Researcher: The target is the transcription-repair coupling factor from Verrucomicrobiota, possibly a single domain of it: MLVHTVYFYLKPEISESEKAQFVKQVKTLEKIETVRSFYVGTPAATPDRPVIRKDYSVALTVVLDDLEGHDIYQVHQIHKDFIANNNHLWAEVVIYDAN

The starting design is an antibody Fv: VH: EVQLQESGPSLVKPSQTLSLTCSVTGDSESVGKLSWIRKFPGNKLEYMGYINSGGSTDYHPSLKSRISITRDTSKNQYYLQLNSVTTEDTATYYCASFRDGVWGAGTTVTVSS VL: DIVLTQSPATLSVTPGDSVSLSCRASQSVSFFLHWYQQKSHESPRLLIKYASKLLSGIPSRFSGSGSGTDFTLSINSVETEDFGMYFCQQLNYPPKTFGGGTKLEIK

Co-folded model of the target and the binder:
Amino acid sequence: MLVHTVYFYLKPEISESEKAQFVKQVKTLEKIETVRSFYVGTPAATPDRPVIRKDYSVALTVVLDDLEGHDIYQVHQIHKDFIANNNHLWAEVVIYDAN
Amino acid sequence: EVQLQESGPSLVKPSQTLSLTCSVTGDSESVGKLSWIRKFPGNKLEYMGYINSGGSTDYHPSLKSRISITRDTSKNQYYLQLNSVTTEDTATYYCASFRDGVWGAGTTVTVSS
Amino acid sequence: DIVLTQSPATLSVTPGDSVSLSCRASQSVSFFLHWYQQKSHESPRLLIKYASKLLSGIPSRFSGSGSGTDFTLSINSVETEDFGMYFCQQLNYPPKTFGGGTKLEIK
């Protein structure tokens, strides 16, 4: 399995309604056939601790079968459309891939 | 490996709800997404929708108002409901895992008075 | 919706012949095209995924080629167990769609 974890840092001028719409767009990525498990959320209300990062806007975790499944996910039209339609919304994206 | 099998009534009257069950055996935790497909008389295949491991669904736009896909993880079963059926819903219904390339045997449903 | 047009609708052959089945998409599906076989009284069986990747356990006489809008399933030296229906499916853009099928029959 490959766990693809993405943290989106949206631009500060993005409204809460625009952020909600962005989350709906992120959810479309789940439709890609190589996605095993899919979770999207915003910073949880866990107690503050120095090691806990809550400065991101939206977190995405995608579980894929393997590197081939990741490559298929990356080039799928749904993923291309997601990037093209939404890349203007974020200031930074941080990705952690583990297997 | 995963095995899928559909079950349910073979005859449904117009305006009623079609209800089918997909039973999953083998490595059921690997299914990920469980899809429903139907094959009409004349061999036309139509993708209907899926339910994922977290319970979220995605439906074909033409069916969205009438379809419900659900699951019971404790029974390893998945369910299709299609409301307000007409004779045009007569088809062989399949459940499938596209990722695994596995389809059930199919169950033929006739919608007739 | 992306329309997949399969040709010919029926292909009559003698065992040992080599054949090619066509699937044409109404717009590019990149390599996101699968090929299925459905024999009489059986469920569909995935043969080839992503245009050209032969599944484990499928005989090497099957192969797939193409990308974009034009795809081919080839069977080198057809065997008697190969007769049945063949469908293509695109998975590049929702909704997922299937071709109308090609019937491969003896003679």

How does it sit?

Modeller: Every structure and outcome here is computed, with nothing measured. Numbering runs sequentially along each chain. I call the binder's residues heavy or light; the others belong to the target.

The heavy chain meets a charged patch. Heavy Lys33, Tyr50 and Asn52 converge on target Glu30, while heavy Asp58 pairs with target Lys31 and heavy Arg99 with target Asp65. The light chain covers a more helical surface: light Phe31, Phe32 and Tyr50 lie over target Ile72, Val75 and His76, and CDR-L3 reaches target Glu33, His76, Gln77 and Ile78.

Researcher: What does light Leu91Phe do?

Modeller: Predicted affinity decreases sharply. In CDR-L3, the leucine rests against target Glu33, and its backbone hydrogen-bonds to target His76. With phenylalanine, no reliable binding arrangement emerges, perhaps because the ring needs more room.

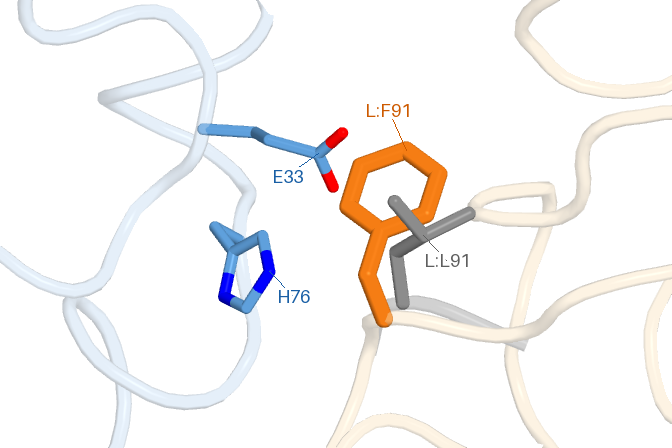
Light Leu91Phe beside target Glu33 and His76, with the old side chain gray, the new one orange and target residues blue. The close-ups each come from a single predicted structure, whose polar contacts are dashed; some don't hold up in repeat predictions, and the text doesn't count them.

Researcher: And heavy Lys33Gly/Arg99Gly?

Modeller: A large predicted loss. In CDR-H1, the lysine forms a salt bridge with target Glu30 and hydrogen bonds to the backbone of Glu30 and Ile32. In CDR-H3, the arginine pairs with target Asp65. Glycines offer neither charge, and the complex becomes uncertain, though the two effects cannot be separated.

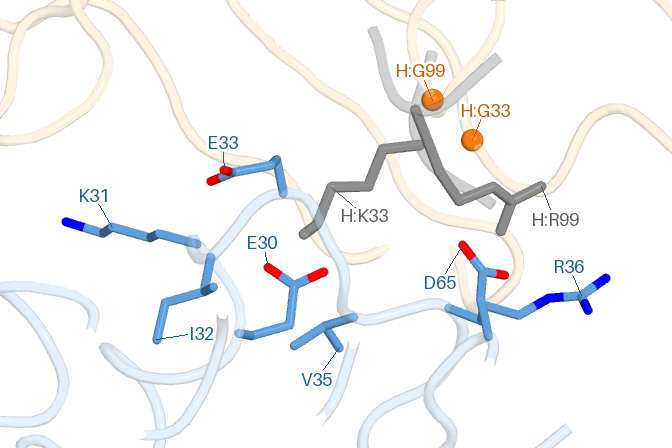
Heavy Lys33Gly/Arg99Gly, laid onto the earlier pose, near target Glu30, Ile32 and Asp65.

Researcher: What about heavy Ser28Ala?

Modeller: Predicted affinity is essentially unchanged. Neither side chain at this CDR-H1 position keeps a lasting contact with the target. The starting design remains the running best.

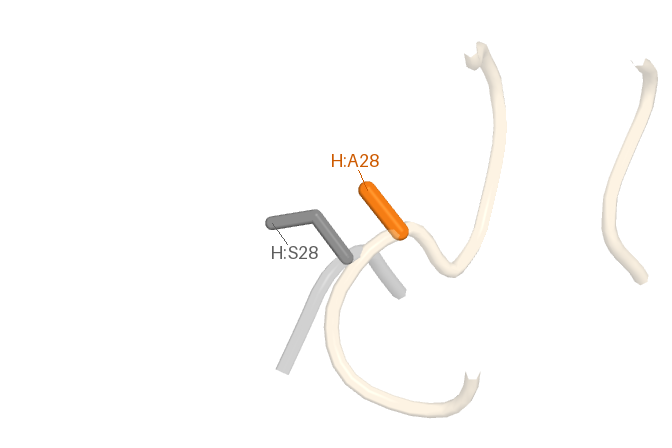
Heavy Ser28Ala, with no target residue close enough to draw.

Researcher: How does light Tyr93Arg fare?

Modeller: Predicted affinity increases, making this the running best. The tyrosine in CDR-L3 lies against target Gln77. Arginine keeps that contact and adds a salt bridge to target Asp81 on the helix. A long, positive side chain seems to suit both neighbours at once.

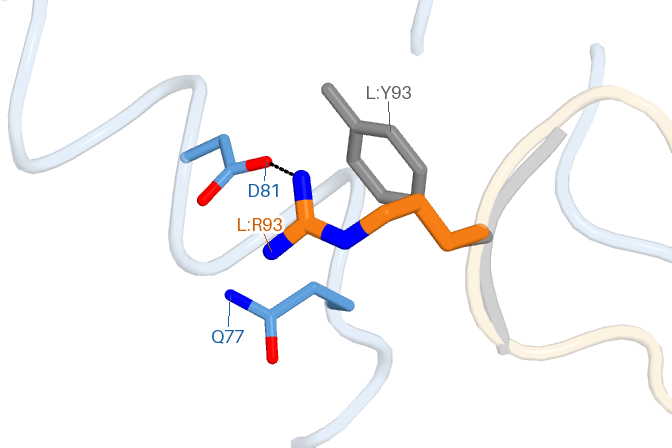
Light Tyr93Arg with target Gln77 and Asp81.

Researcher: Suppose we add heavy Gly32Tyr and light Pro94Leu, as Gly32Tyr/Pro94Leu?

Modeller: That is a predicted gain, and both carry forward. Where the CDR-H1 glycine has no stable contact, tyrosine lies against target Arg36 and hydrogen-bonds to it. In CDR-L3, leucine keeps the proline's contact with target Ile78 and also reaches Lys31. Heavy Lys33 and Arg99 give up some packing. The added surface probably outweighs that, but this step cannot divide the credit.

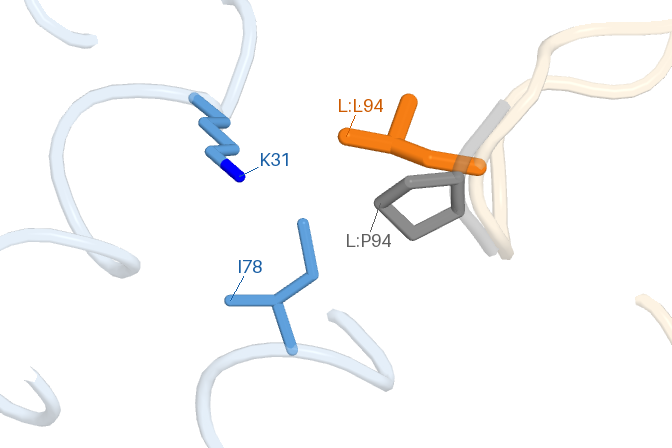
Light Pro94Leu with target Lys31 and Ile78.

Researcher: What happens with light Phe31Ile?

Modeller: Predicted affinity holds level, so phenylalanine stays. Its contact from CDR-L1 to target Val75 disappears, and isoleucine only grazes target Ile72. That contact apparently contributes little.

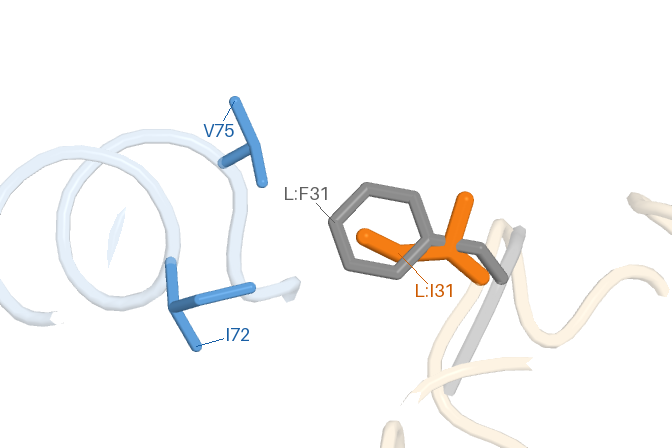
Light Phe31Ile near target Ile72 and Val75.

Researcher: And light Leu94Ala?

Modeller: The predicted loss is large. Leucine spans target Lys31 and Ile78, whereas alanine just brushes Lys31. Light Tyr50 also loses a hydrogen bond it has by now with target Glu33, and new contacts from heavy Tyr32 do not compensate. This position seems to need hydrophobic reach.

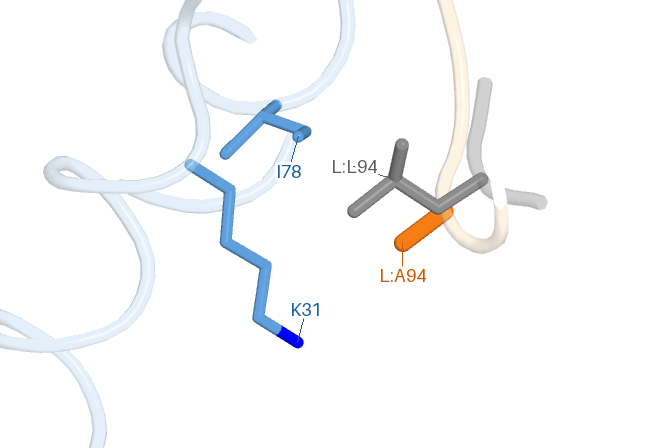
Light Leu94Ala between target Lys31 and Ile78.

Researcher: What about heavy Lys33Trp?

Modeller: Predicted affinity decreases. Tryptophan leans on target Lys31 and hydrogen-bonds to the backbone of Val35, but the lysine's salt bridge and backbone bonds are gone. Heavy Tyr50 loses its hydrogen bond to target Glu30 too. A neutral ring appears a poor replacement for an amine facing a carboxylate and backbone carbonyls.

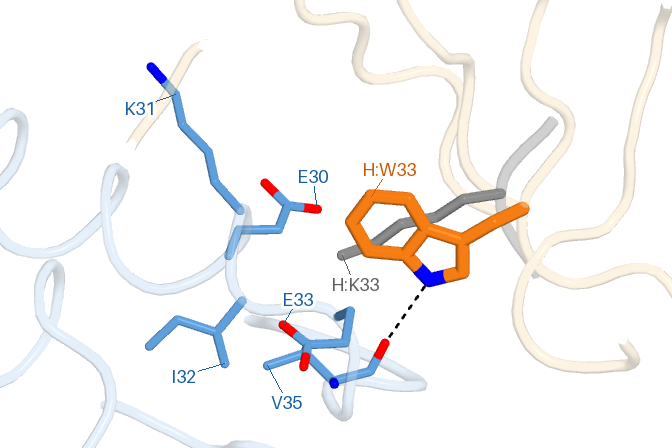
Heavy Lys33Trp beside target Glu30, Lys31, Ile32 and Val35.

Researcher: How about light Phe32Arg/Arg93Phe?

Modeller: Predicted affinity decreases steeply, and no dependable complex is found. A charge replaces the CDR-L1 ring covering target Ile72, Val75 and His76, while a ring replaces the charge paired with target Asp81. Either mismatch could be responsible.

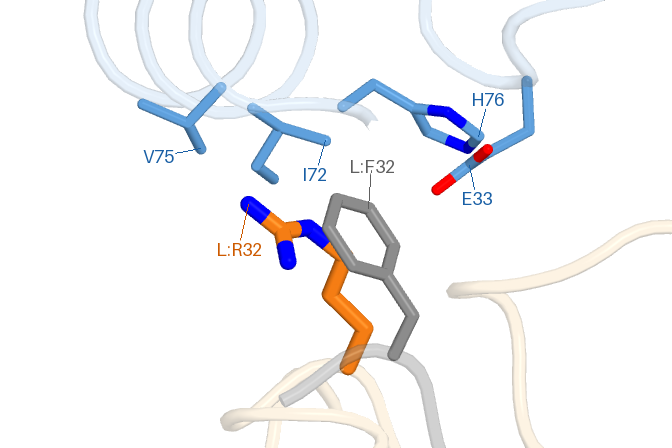
Light Phe32Arg near target Ile72, Val75 and His76.

Researcher: And heavy Tyr32His with light Tyr50Phe, so Tyr32His/Tyr50Phe?

Modeller: Together they give a large predicted loss. Histidine still touches target Arg36 but lacks the tyrosine's hydrogen bond. In CDR-L2, phenylalanine keeps target Ile72 while losing both the hydrogen bond and the packing with Glu33. Light Lys96 picks up a salt bridge to Glu33, to no net benefit. The missing hydroxyls may matter, though neither is tested alone here.

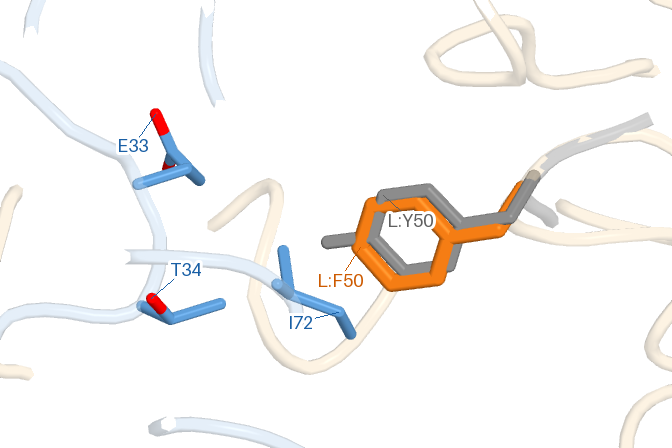
Light Tyr50Phe with target Glu33, Thr34 and Ile72.

Researcher: What does light Asn92Glu do?

Modeller: Predicted affinity decreases by a wide margin. Like the asparagine, glutamate hydrogen-bonds from CDR-L3 to the backbone of target Gln77, and it adds packing there, so the local contacts do not explain the result. Possibly a negative charge is unwelcome in a loop facing target Glu33 and Asp81.

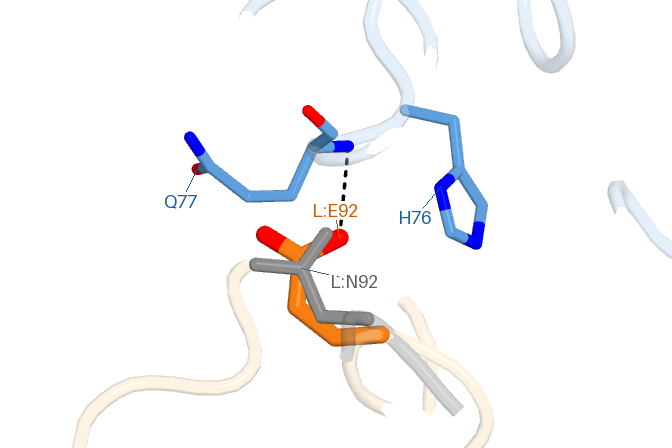
Light Asn92Glu with target His76 and Gln77.

Researcher: What about light Leu91Ser?

Modeller: A predicted gain, and it becomes the running best. Leucine merely sits against target Glu33, while serine hydrogen-bonds to it and keeps the backbone bond to target His76. Light Lys96 now forms a salt bridge with Glu33, and heavy Tyr32 hydrogen-bonds to target Asp65. A small hydroxyl group probably suits the carboxylate better than a hydrocarbon does.

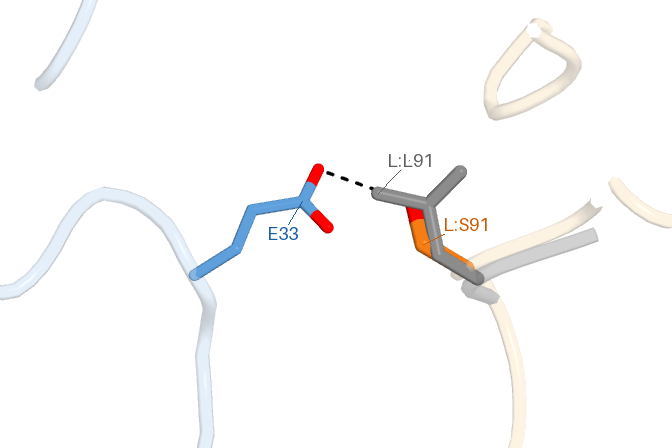
Light Leu91Ser with target Glu33.

Researcher: How does light Phe32Asn fare?

Modeller: Predicted affinity decreases. The ring's broad contact with target Ile72, Val75 and His76 shrinks to glancing touches on Glu33, Ile72 and His76. Light Asn92 also loses its bond to the backbone of target Gln77. This largely nonpolar patch seems to need a large hydrophobic cover.

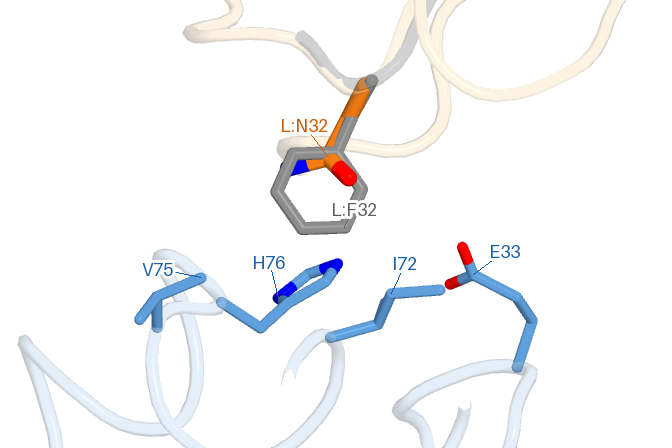
Light Phe32Asn near target Glu33, Ile72, Val75 and His76.

Researcher: And heavy Lys33His/Ser53Glu?

Modeller: The pair brings a predicted loss. In CDR-H2, glutamate gains a hydrogen bond to target Ser37, which the serine hardly reaches. Histidine, however, only rests on target Glu33, without the lysine's bonds to Glu30 and Ile32, and heavy Tyr50 lets go of Glu30. The resemblance to the tryptophan result suggests the missing lysine, but the glutamate's own effect is unknown.

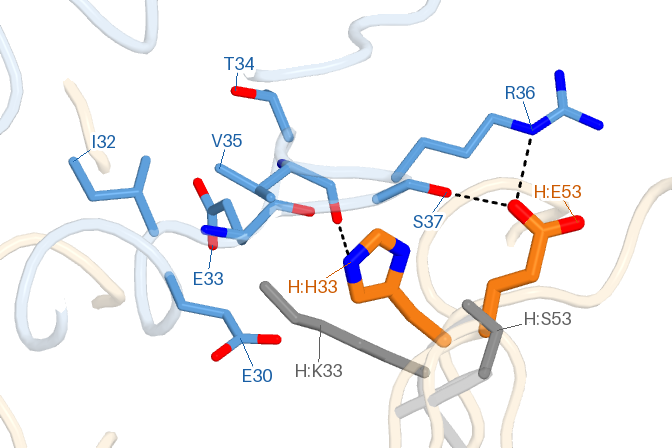
Heavy Lys33His/Ser53Glu near target Glu30, Ile32, Glu33 and Ser37.

Researcher: What happens with heavy Lys33Val/Phe98Leu?

Modeller: Predicted affinity decreases greatly. The lysine's bonds vanish, as does the CDR-H3 phenylalanine's packing against target Glu33, and neither replacement holds a contact. Heavy Tyr32 and Tyr50 also lose hydrogen bonds, while heavy Ser56 gains one to target Glu30. Both new side chains may be too short, though their shares are unclear.

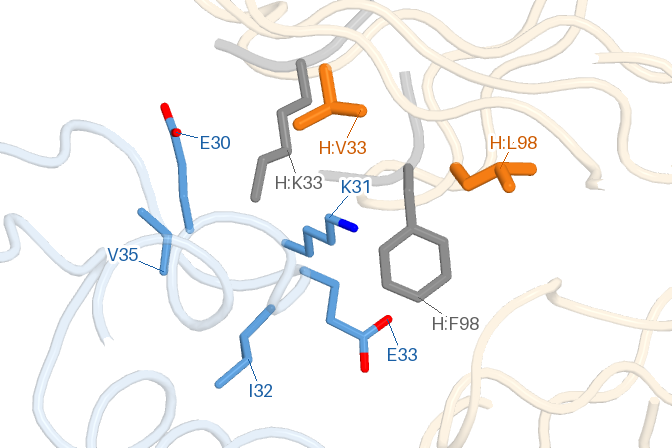
Heavy Lys33Val/Phe98Leu near target Glu30, Ile32 and Glu33.

Researcher: How about light Ser91Tyr?

Modeller: There is a large predicted loss. Tyrosine trades the serine's hydrogen bond to target Glu33 for packing, and bonds to the backbone of target Lys31 instead. Taken with the phenylalanine result, this suggests that a bulky ring fits poorly here, even with a hydroxyl.

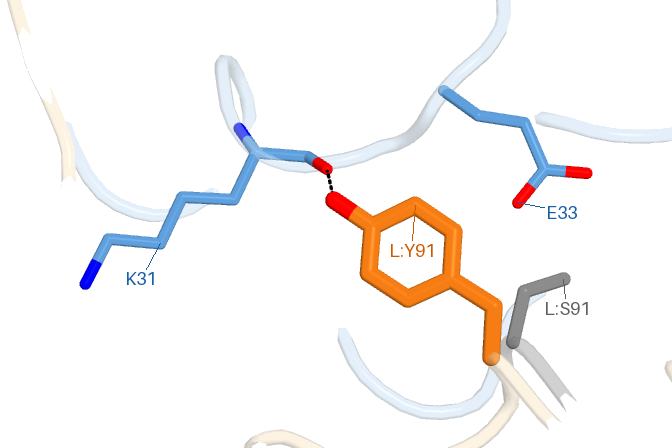
Light Ser91Tyr with target Lys31 and Glu33.

Researcher: And light Tyr50His?

Modeller: Predicted affinity decreases. Histidine keeps the hydrogen bond to target Glu33 and the contact with Ile72, but no longer packs against Glu33, and the salt bridge from light Lys96 disappears. Tyrosine's larger ring may help hold that glutamate among its partners.

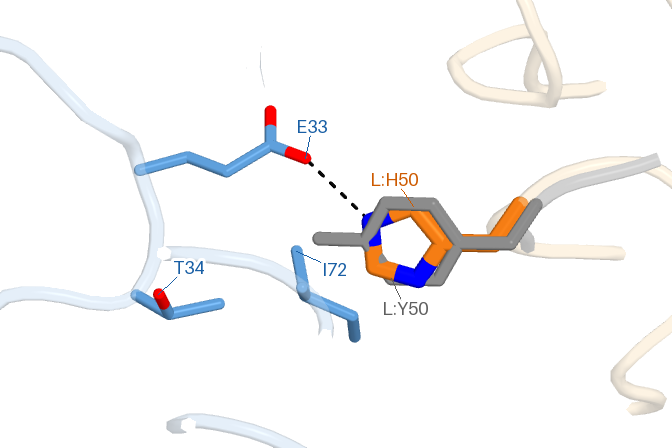
Light Tyr50His with target Glu33, Thr34 and Ile72.

Researcher: What does light Lys53Arg do?

Modeller: It makes no appreciable difference to predicted affinity, and lysine stays. From CDR-L2, both side chains lie against target Glu68 and form a salt bridge with it, so either positive residue seems to serve.

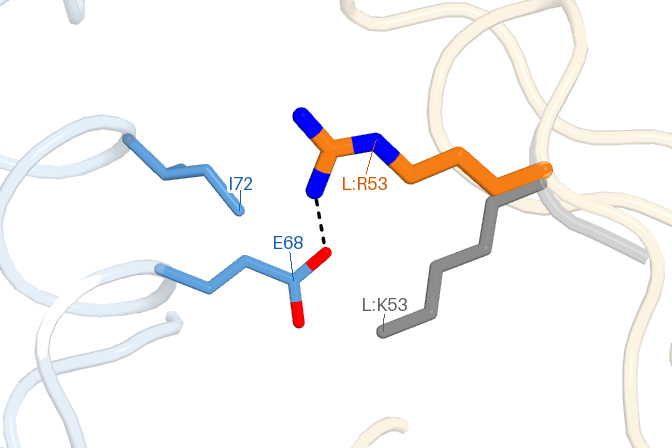
Light Lys53Arg with target Glu68 and Ile72.

Researcher: Which design is best overall?

Modeller: The one carrying heavy Gly32Tyr and light Leu91Ser/Tyr93Arg/Pro94Leu. Its modelled interface is confident, and its predicted affinity is far above that of the start.

Its sequences are: VH: EVQLQESGPSLVKPSQTLSLTCSVTGDSESVYKLSWIRKFPGNKLEYMGYINSGGSTDYHPSLKSRISITRDTSKNQYYLQLNSVTTEDTATYYCASFRDGVWGAGTTVTVSS VL: DIVLTQSPATLSVTPGDSVSLSCRASQSVSFFLHWYQQKSHESPRLLIKYASKLLSGIPSRFSGSGSGTDFTLSINSVETEDFGMYFCQQSNRLPKTFGGGTKLEIK

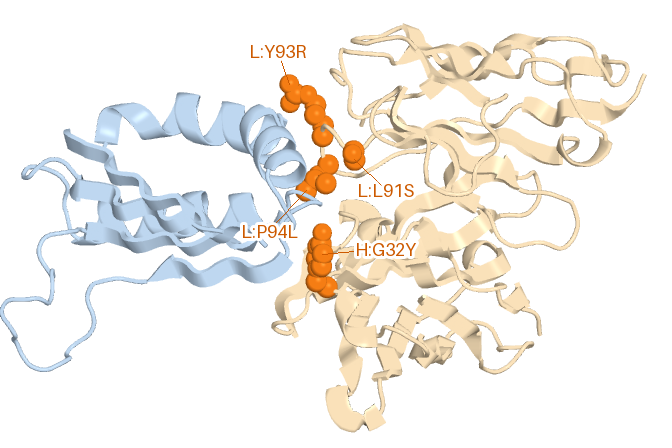
The final complex, with the target pale blue, the binder pale orange and side chains that differ from the start as orange spheres.

Researcher: So what does this target want from a binder?

Modeller: The predictions favor positive charges and hydrogen-bond donors facing its acidic residues. Target Glu30 takes heavy Lys33, supported by heavy Tyr50 and Asn52. Target Glu33 takes a small hydroxyl at light 91, tyrosine at light 50 and the charge of light Lys96. Target Asp81 takes arginine at light 93, and Glu68 either lysine or arginine at light 53. Target Asp65 meets heavy Arg99 and Tyr32, although neither is tested alone.

They also favor hydrophobic cover: phenylalanine at light 32 over target Ile72, Val75 and His76, and leucine at light 94 across Lys31 and Ile78. Heavy 28 and light 31 look more tolerant.

They weigh against replacing heavy Lys33 or light Tyr50, putting a bulky ring at light 91 or a negative charge at light 92, and using a small polar residue at light 32 or a short one at light 94.